The nanobody described here covers a patch of helices and neighboring loops on the damage-inducible protein DinB from Saprospirales, a surface that mixes aromatic side chains with histidines, serines and arginines. All structures are models, and every gain, loss or tie in binding comes from computation, not experiment.

Target sequence: MTLDSLLKDYVAYNYWANERIIHWLKTKPAEKITLYVASSFPSLRATLLHIWAAEDIWLHRLQQISPTEFLSNTFQGTDEELFERLLQNSESFKNFINRQSSDFFDLTIAYKHTTGKQYEQYSAEIIQHCMQHSTFHRGQIITIARNLEITDPPKTDYIEYVRLKHSNLL

Starting nanobody: QVQLQESGGGLVQAGGSLRLSCVASGRTFSINFYVWFRQAPGKERKFVAAIQGGDTYYAESVKGRFTISRDNAKNTVHLQMNSLKPEDTAVYYCHSSDGEDYEEYWGKGTQVTVSS

The predicted pose of the binder on its target:
């Protein structure tokens, strides 16, 4: 197992996990998606929007583009558009990383934070951060859902993804 | 950095109205969303209302009476408070966060006092 193969697998897992969460939430009453629940963000919708916004900005930075806006502050679309855009972005993230040669994972990426402050981070650290960040907030999605009496979440453990992949059941 | 300044508090009779404003200054273009909290004497700070993009959220106790809005051109968030009750008496705080890094910013608060 190499660093690049592990990180390529991690982004594929992230897309798989986001897909399961989104498909699950699509089966729930639409009014619950926007109901207030006390958390880092005020609803399932707001938390999903944050996941998308973070995956979007990090994918841009890995491509050496520094957006000046964070999507969560400007997006005004429907829940359906949010679901679609999040999944499209996670898939693009996966495809971008999977196309990279081993040298990419040793690179240092310079980028500008939306506040204008400049940073320099290893590409591998950026990928690791983004994947951990989405995992953290998927955990919050599960908790928010339980507070809304939605108690049937899909399994999104990384090891479940690995088992399914090794069994050709993806 | 982001700095938040509330205004519009004061003394008002029950049934009256006040409009609070929160002006954000500094590097405001990265702000994820705005929240109003309030804190009555001896009580914990409680959620009142939030706005993120076009989405608004309200505590049950203020639904139908309070309206949150934002003016992005002026980096200002408003809380229109109608049909005020004595139990709305509190210091009202404006809060925002940088959605990218979870940096939180708080105003100093503005006092709202509702007399019966």
């Amino acid at each position: 197992m190499t660093l690049d193969s592990l990180l390529k697998d991690y982004v594929a897992y992230n897309y798989w996990a986001n897909e399961r969460i989104i498909h699950w939430l699509k089966t729930k009453p639409a009014e619950k998606i926007t109901l207030y629940v006390a958390s880092s963000f005020p609803s399932l919708r707001a938390t999903l929007l944050h996941i998308w916004a973070a995956e979007d900005i990090w994918l841009h930075r890995l491509q050496q583009i520094s957006p000046t806006e964070f999507l969560s502050n400007t997006f005004q679309g429907t829940d359906e558009e949010l679901f679609e855009r999040l999944l499209q972005n996670s898939e693009s993230f996966k495809n971008f990383i999977n196309r990279q040669s081993s040298d990419f994972f040793d690179l240092t990426i310079a980028y500008k934070h939306t506040t204008g402050k400049q940073y320099e981070q290893y590409s591998a650290e950026i990928i690791q951060h983004c994947m951990q960040h989405s995992t953290f907030h998927r955990g919050q999605i599960i908790t928010i859902a339980r507070n809304l009496e939605i108690t049937d979440p899909p399994k999104t453990d990384y090891i479940e993804y690995v088992r399914l992949k090794h069994s050709n059941l993806l | 950095q982001v700095q938040l300044q509330e205004s519009g508090g004061g003394l008002v009779q029950a049934g009256g109205s006040l409009r609070l404003s929160c002006v954000a200054s500094g590097r405001t273009f990265s702000i994820n969303f705005y929240v109003w909290f309030r804190q009555a004497p001896g009580k914990e700070r409680k959620f009142v209302a939030a706005i993120q993009g076009g989405d608004t959220y309200y505590a049950e106790s203020v639904k139908g009476r309070f309206t949150i809005s934002r003016d992005n051109a002026k980096n200002t968030v408003h809380l229109q408070m109608n049909s005020l009750k004595p139990e709305d008496t509190a210091v009202y705080y404006c809060h925002s966060s940088d959605g990218e890094d979870y940096e939180e910013y708080w105003g100093k608060g503005t006092q709202v006092t509702v007399s019966s």

Numbering is sequential along each chain, with no antibody scheme applied. Mutations are always in the binder, and each variant is compared with its parent, the best design up to that point.

I31L/N32M, in CDR1, is predicted to stabilize the complex. Binder Ile31 only grazes target Asn73, whereas Leu31 hydrogen-bonds to it through the main chain. Met32 retains just a faint contact with the same residue. The gain may reflect a better-seated loop more than either side chain. This variant becomes the parent.

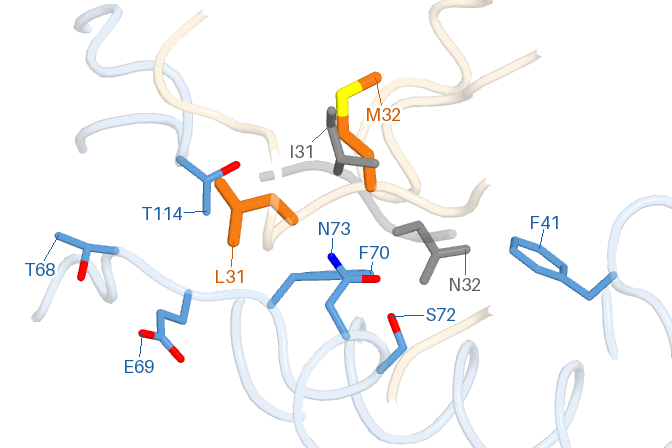
I31L/N32M near target Phe70, Ser72 and Asn73, with old side chains in gray, new ones in orange and target residues in blue. Dashes in these pictures mark polar contacts in a single prediction; the text follows the consensus of the predictions, so the two can differ.

For L31S/D55E, the computed verdict is unfavorable. Binder Ser31 keeps the backbone bond to target Asn73, and in CDR2 Glu55 keeps the salt bridge that Asp55 makes with target Arg45. The contacts do not explain the decline, and the parent stays.

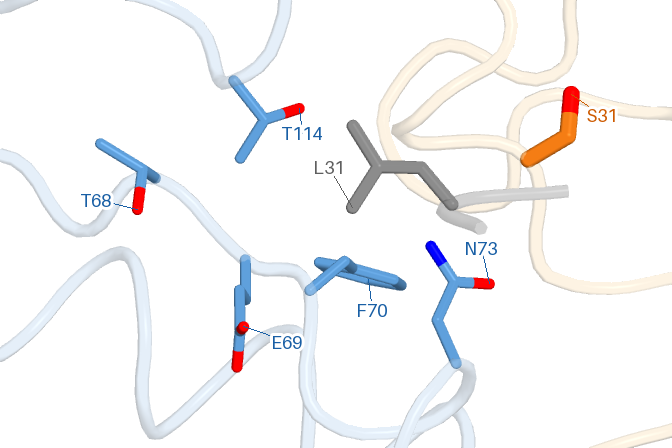
L31S near target Phe70 and Asn73.

The CDR2 variant D55G/Y57R shows greatly reduced binding in the model. Glycine gives up the salt bridge to target Arg45. Binder Tyr57 lies against target Tyr36, Pro42 and Ser43 and hydrogen-bonds to the serine, but Arg57 turns to Thr34 and Leu35. The binder shifts, and fresh contacts elsewhere apparently cannot replace those lost. The variant is dropped.

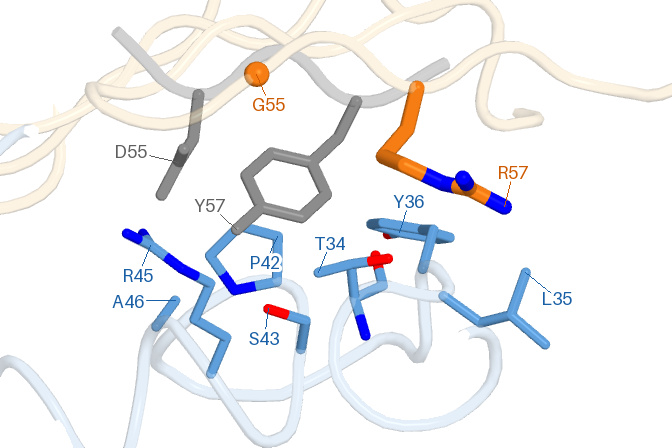
D55G/Y57R with target Thr34, Tyr36, Pro42, Ser43 and Arg45.

Y57V/Y58G, also in CDR2, is likely detrimental relative to the parent and is not kept. Binder Val57 still reaches target Tyr36 but seems too short for Pro42 and Ser43, and it has no hydroxyl to offer. Gly58 loses a marginal contact with target Tyr36.

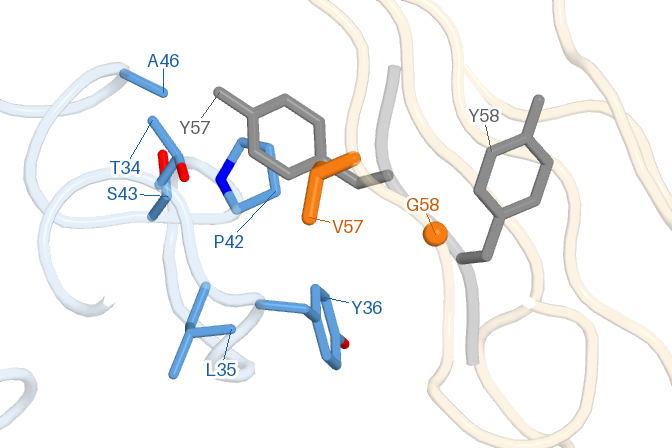
Y57V/Y58G beside target Tyr36, Pro42 and Ser43.

Q52L/G53N leaves the modelled complex about as stable as before. In CDR2, position 52 trades target Ser72 for nonpolar contact with Pro42 and Ala46. Binder Asn53 hydrogen-bonds to the backbone of target Ser72 and Phe75, in a loop the glycine only brushes. These additions bring no clear benefit, so the parent stands.

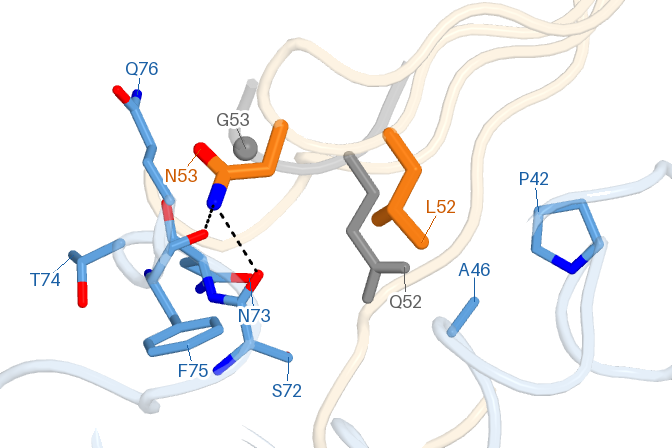
Q52L/G53N with target Pro42, Ala46, Ser72 and Phe75.

The predicted verdict on R27I/G53K is unfavorable. In CDR1, Arg27 hydrogen-bonds to the backbone of target Thr115, which an isoleucine side chain cannot do, and Ile27 finds no lasting partner. Binder Lys53 rests against target Gln76. Either mutation could be responsible, and neither is retained.

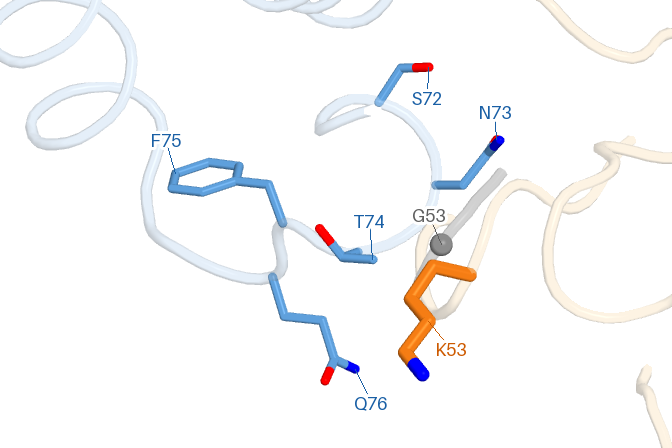
G53K beside the target loop from Ser72 to Gln76.

The CDR1 variant T28Y/M32E shows essentially unchanged computed binding. Binder Tyr28 skims target Thr114 and Thr115, where the threonine makes no stable contact. Glu32 reaches beyond the methionine's light contact to meet target Phe41 and hydrogen-bond to His50 and Ser72. The cost of burying a charge may offset those bonds. The parent is unchanged.

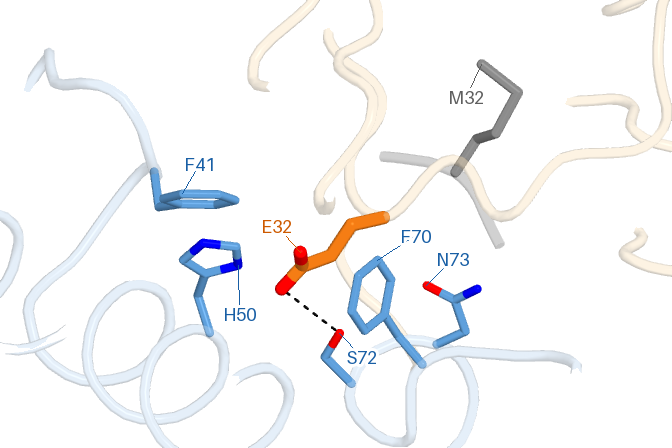
M32E with target Phe41, His50 and Ser72.

D55Y/Y102I is expected to be detrimental and is discarded. Binder Tyr55 swaps the salt bridge with target Arg45 for a hydrogen bond. In CDR3, Tyr102 lies against target Phe41 and hydrogen-bonds to His50, His133 and His137, while Ile102 hardly reaches His50. Leaving this histidine cluster without its polar side-chain partner is a plausible cause.

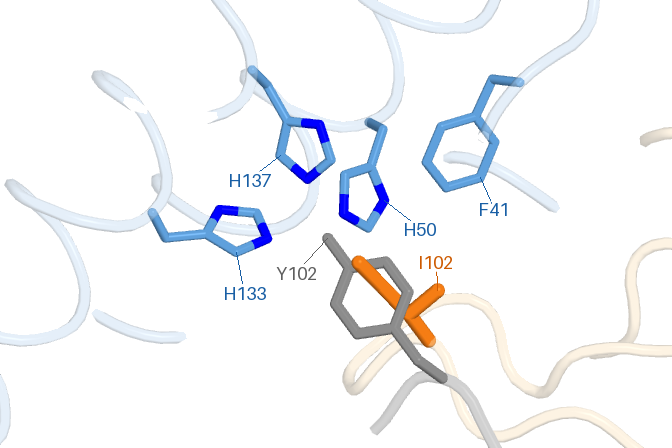
Y102I facing target Phe41, His50, His133 and His137.

M32N/G99E stabilizes the predicted complex. The restored binder Asn32 sits against target Asn73 and hydrogen-bonds to the backbone of Ser72. In CDR3, Glu99 turns glycine's glancing contacts with target His50 and Phe70 into close ones and hydrogen-bonds to His50 and Ser72. Glu32 finds the same hydrogen-bond partners without a net gain, so position 99 may offer a better approach, though Asn32 could share the credit. Both mutations pass into the new parent.

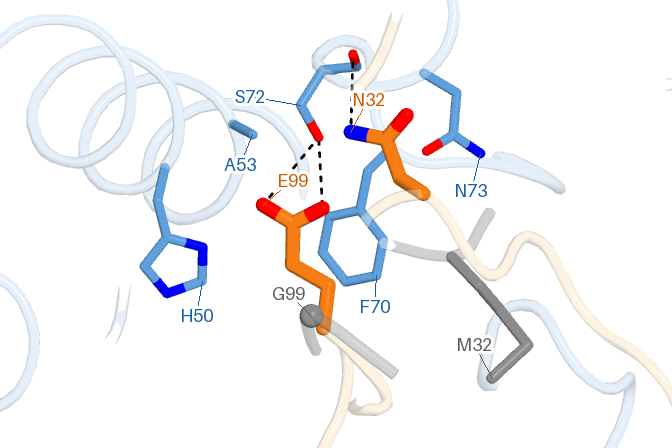
M32N/G99E with target His50, Phe70, Ser72 and Asn73.

For Y57F/Y102F, the modelled verdict is unfavorable, and the parent stays. Each mutation removes only a hydroxyl. Binder Phe57 remains against target Pro42 and Ser43 but loses the Ser43 hydrogen bond and the Tyr36 contact. Binder Phe102 keeps target Phe41 but none of the histidine bonds. At least one of these hydroxyls probably matters.

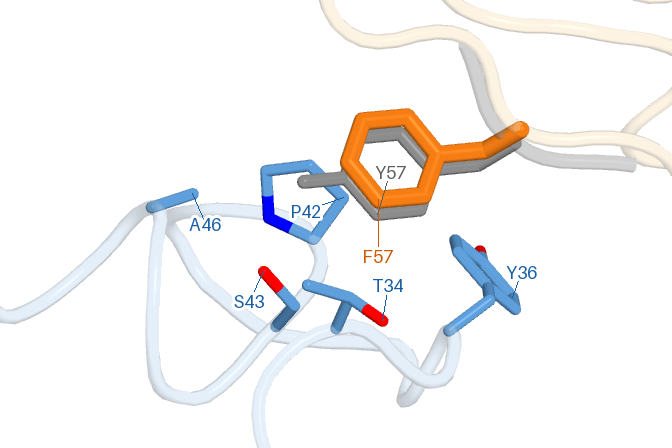
Y57F beside target Tyr36, Pro42 and Ser43.

The F33L/Q52Y variant shows improved predicted binding. Binder Gln52 contacts only target Ala46, whereas Tyr52 spans Phe41, Ala46, Leu49, His50 and Ser72, a partly hydrophobic surface suited to a broad ring. In CDR1, Leu33 adds target Phe41 to the existing Pro42 contact, and its smaller size may leave room for the tyrosine. The pair is carried forward.

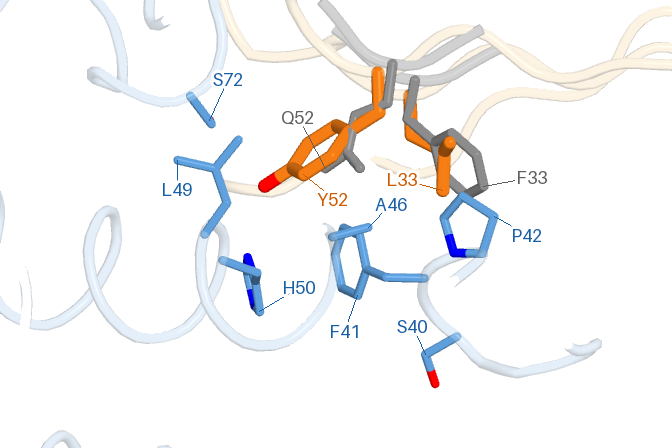
F33L/Q52Y among target Phe41, Pro42, Ala46, Leu49, His50 and Ser72.

Y52I/Y57F is predicted to be strongly detrimental and is set aside. Binder Ile52 touches only target Pro42, abandoning the surface the tyrosine covers, and binder Leu33 loses target Phe41. Phe57 keeps its ring contacts but again lacks the bond to target Ser43. Hydrophobicity alone seems a poor substitute for these tyrosines.

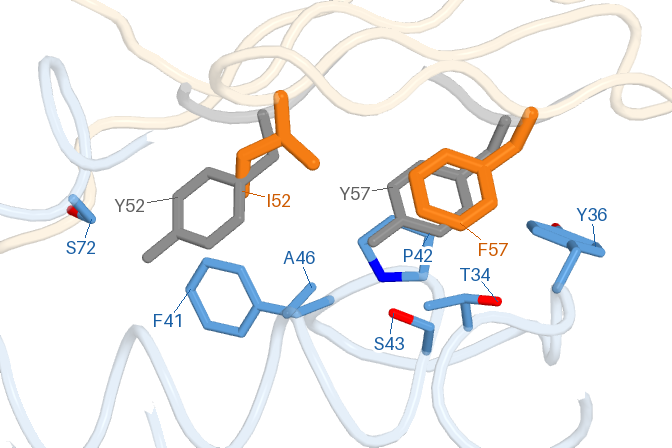
Y52I/Y57F with target Tyr36, Phe41, Pro42, Ser43 and Ala46.

N32R/E99P destabilizes the computed complex. Binder Arg32 loses the asparagine's hydrogen bond to target Ser72 and scarcely meets Asn73. Binder Pro99 retains target Phe70 but cannot reproduce the glutamate's bonds to His50 and Ser72. Dismantling this polar network is the likely cost, and the parent stands.

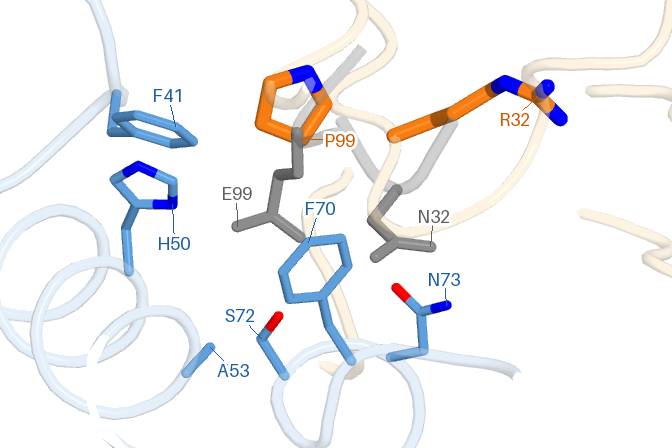
N32R/E99P near target His50, Phe70, Ser72 and Asn73.

The predicted verdict on F29H/D55W is neutral. In CDR1, His29 is as peripheral as the phenylalanine, only brushing target Thr68 and Thr114. Binder Trp55 forfeits the salt bridge but lies against target Arg45 and Thr34, so a large ring can perhaps compensate for the lost charge. Neither mutation is adopted.

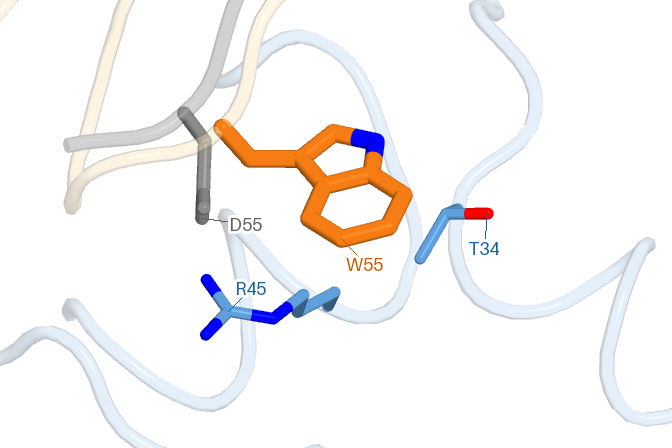
D55W with target Thr34 and Arg45.

The G53T/E99V variant shows reduced binding in the model. Binder Thr53 adds contact with target Leu49 and Ser72. Binder Val99 preserves contact with target Phe41 and Phe70 but, like proline, makes no hydrogen bond to His50 or Ser72. This again suggests a role for the carboxylate, and the parent is retained.

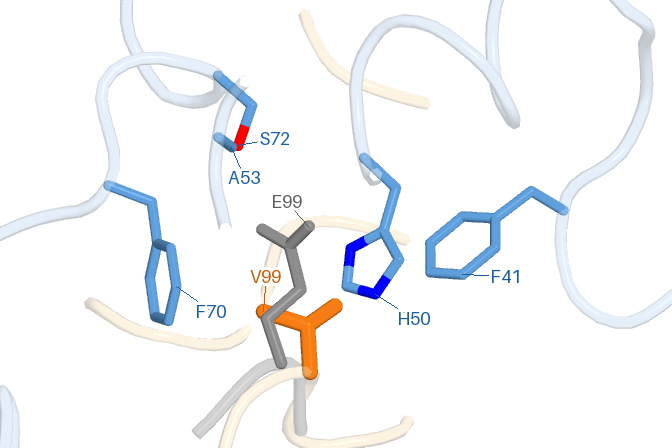
E99V near target Phe41, His50, Phe70 and Ser72.

R27Y/S30F, in CDR1, is likely neutral relative to the parent. Binder Tyr27 keeps the arginine's contact with target Thr115 and hydrogen-bonds to the backbone there and at Gly116. Position 30 moves from target Phe70 to Thr114 and Thr115. This edge appears to tolerate aromatics without rewarding them, and the parent stays.

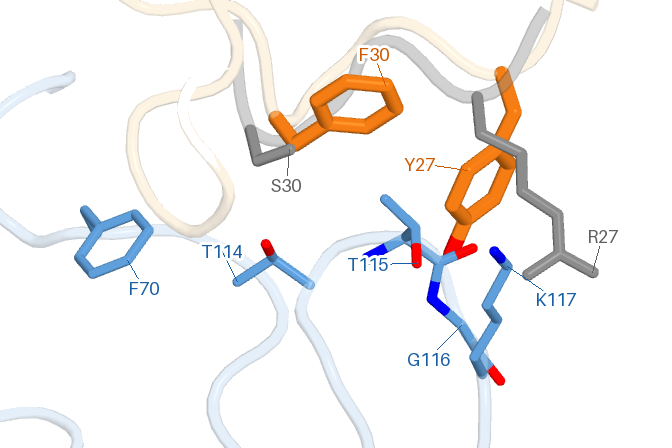
R27Y/S30F with target Phe70, Thr114, Thr115 and Gly116.

The best design overall carries I31L/F33L/Q52Y/G99E, with position 32 back at asparagine. It is predicted to bind far better than the starting nanobody, and its interface is modelled with confidence.

Final nanobody: QVQLQESGGGLVQAGGSLRLSCVASGRTFSLNLYVWFRQAPGKERKFVAAIYGGDTYYAESVKGRFTISRDNAKNTVHLQMNSLKPEDTAVYYCHSSDEEDYEEYWGKGTQVTVSS

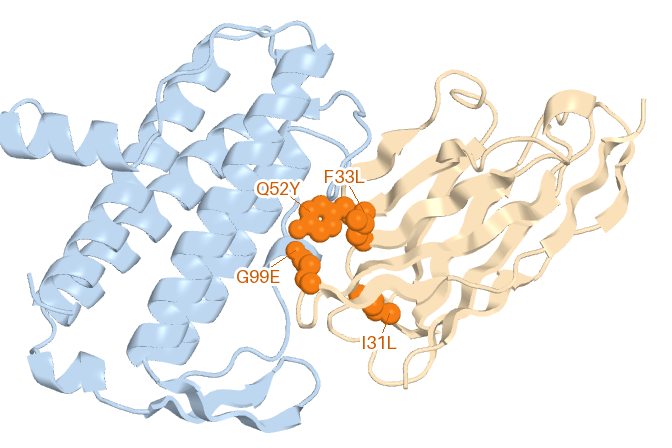
The final complex, with the target in pale blue, the binder in pale orange and side chains that differ from the start as orange spheres.

Because the mutations come in pairs, the role of any one residue is an inference. The predictions favor a broad aromatic at binder position 52, covering target Phe41, Ala46, Leu49 and His50, with leucine beside it at 33. They favor glutamate at 99 and asparagine at 32 as partners for target His50, Ser72 and Asn73. Binder Tyr57 supplies both a ring for target Tyr36 and Pro42 and a hydroxyl for Ser43. Binder Tyr102 is worth keeping near the target histidines, although its only contact in the final model is with His133. Facing target Arg45, position 55 appears to accept aspartate or tryptophan. Binder Glu100, salt-bridged to target Arg61, and framework Phe47, against target Tyr36, also contribute to the interface but are untested.

The predictions argue against replacing the binder's tyrosines at 52, 57 and 102 with aliphatic residues, removing the hydroxyls at 57 and 102, or putting a nonpolar residue at 99. Extra contacts from positions 27, 28, 30 and 53 bring no computed gain in the combinations tried.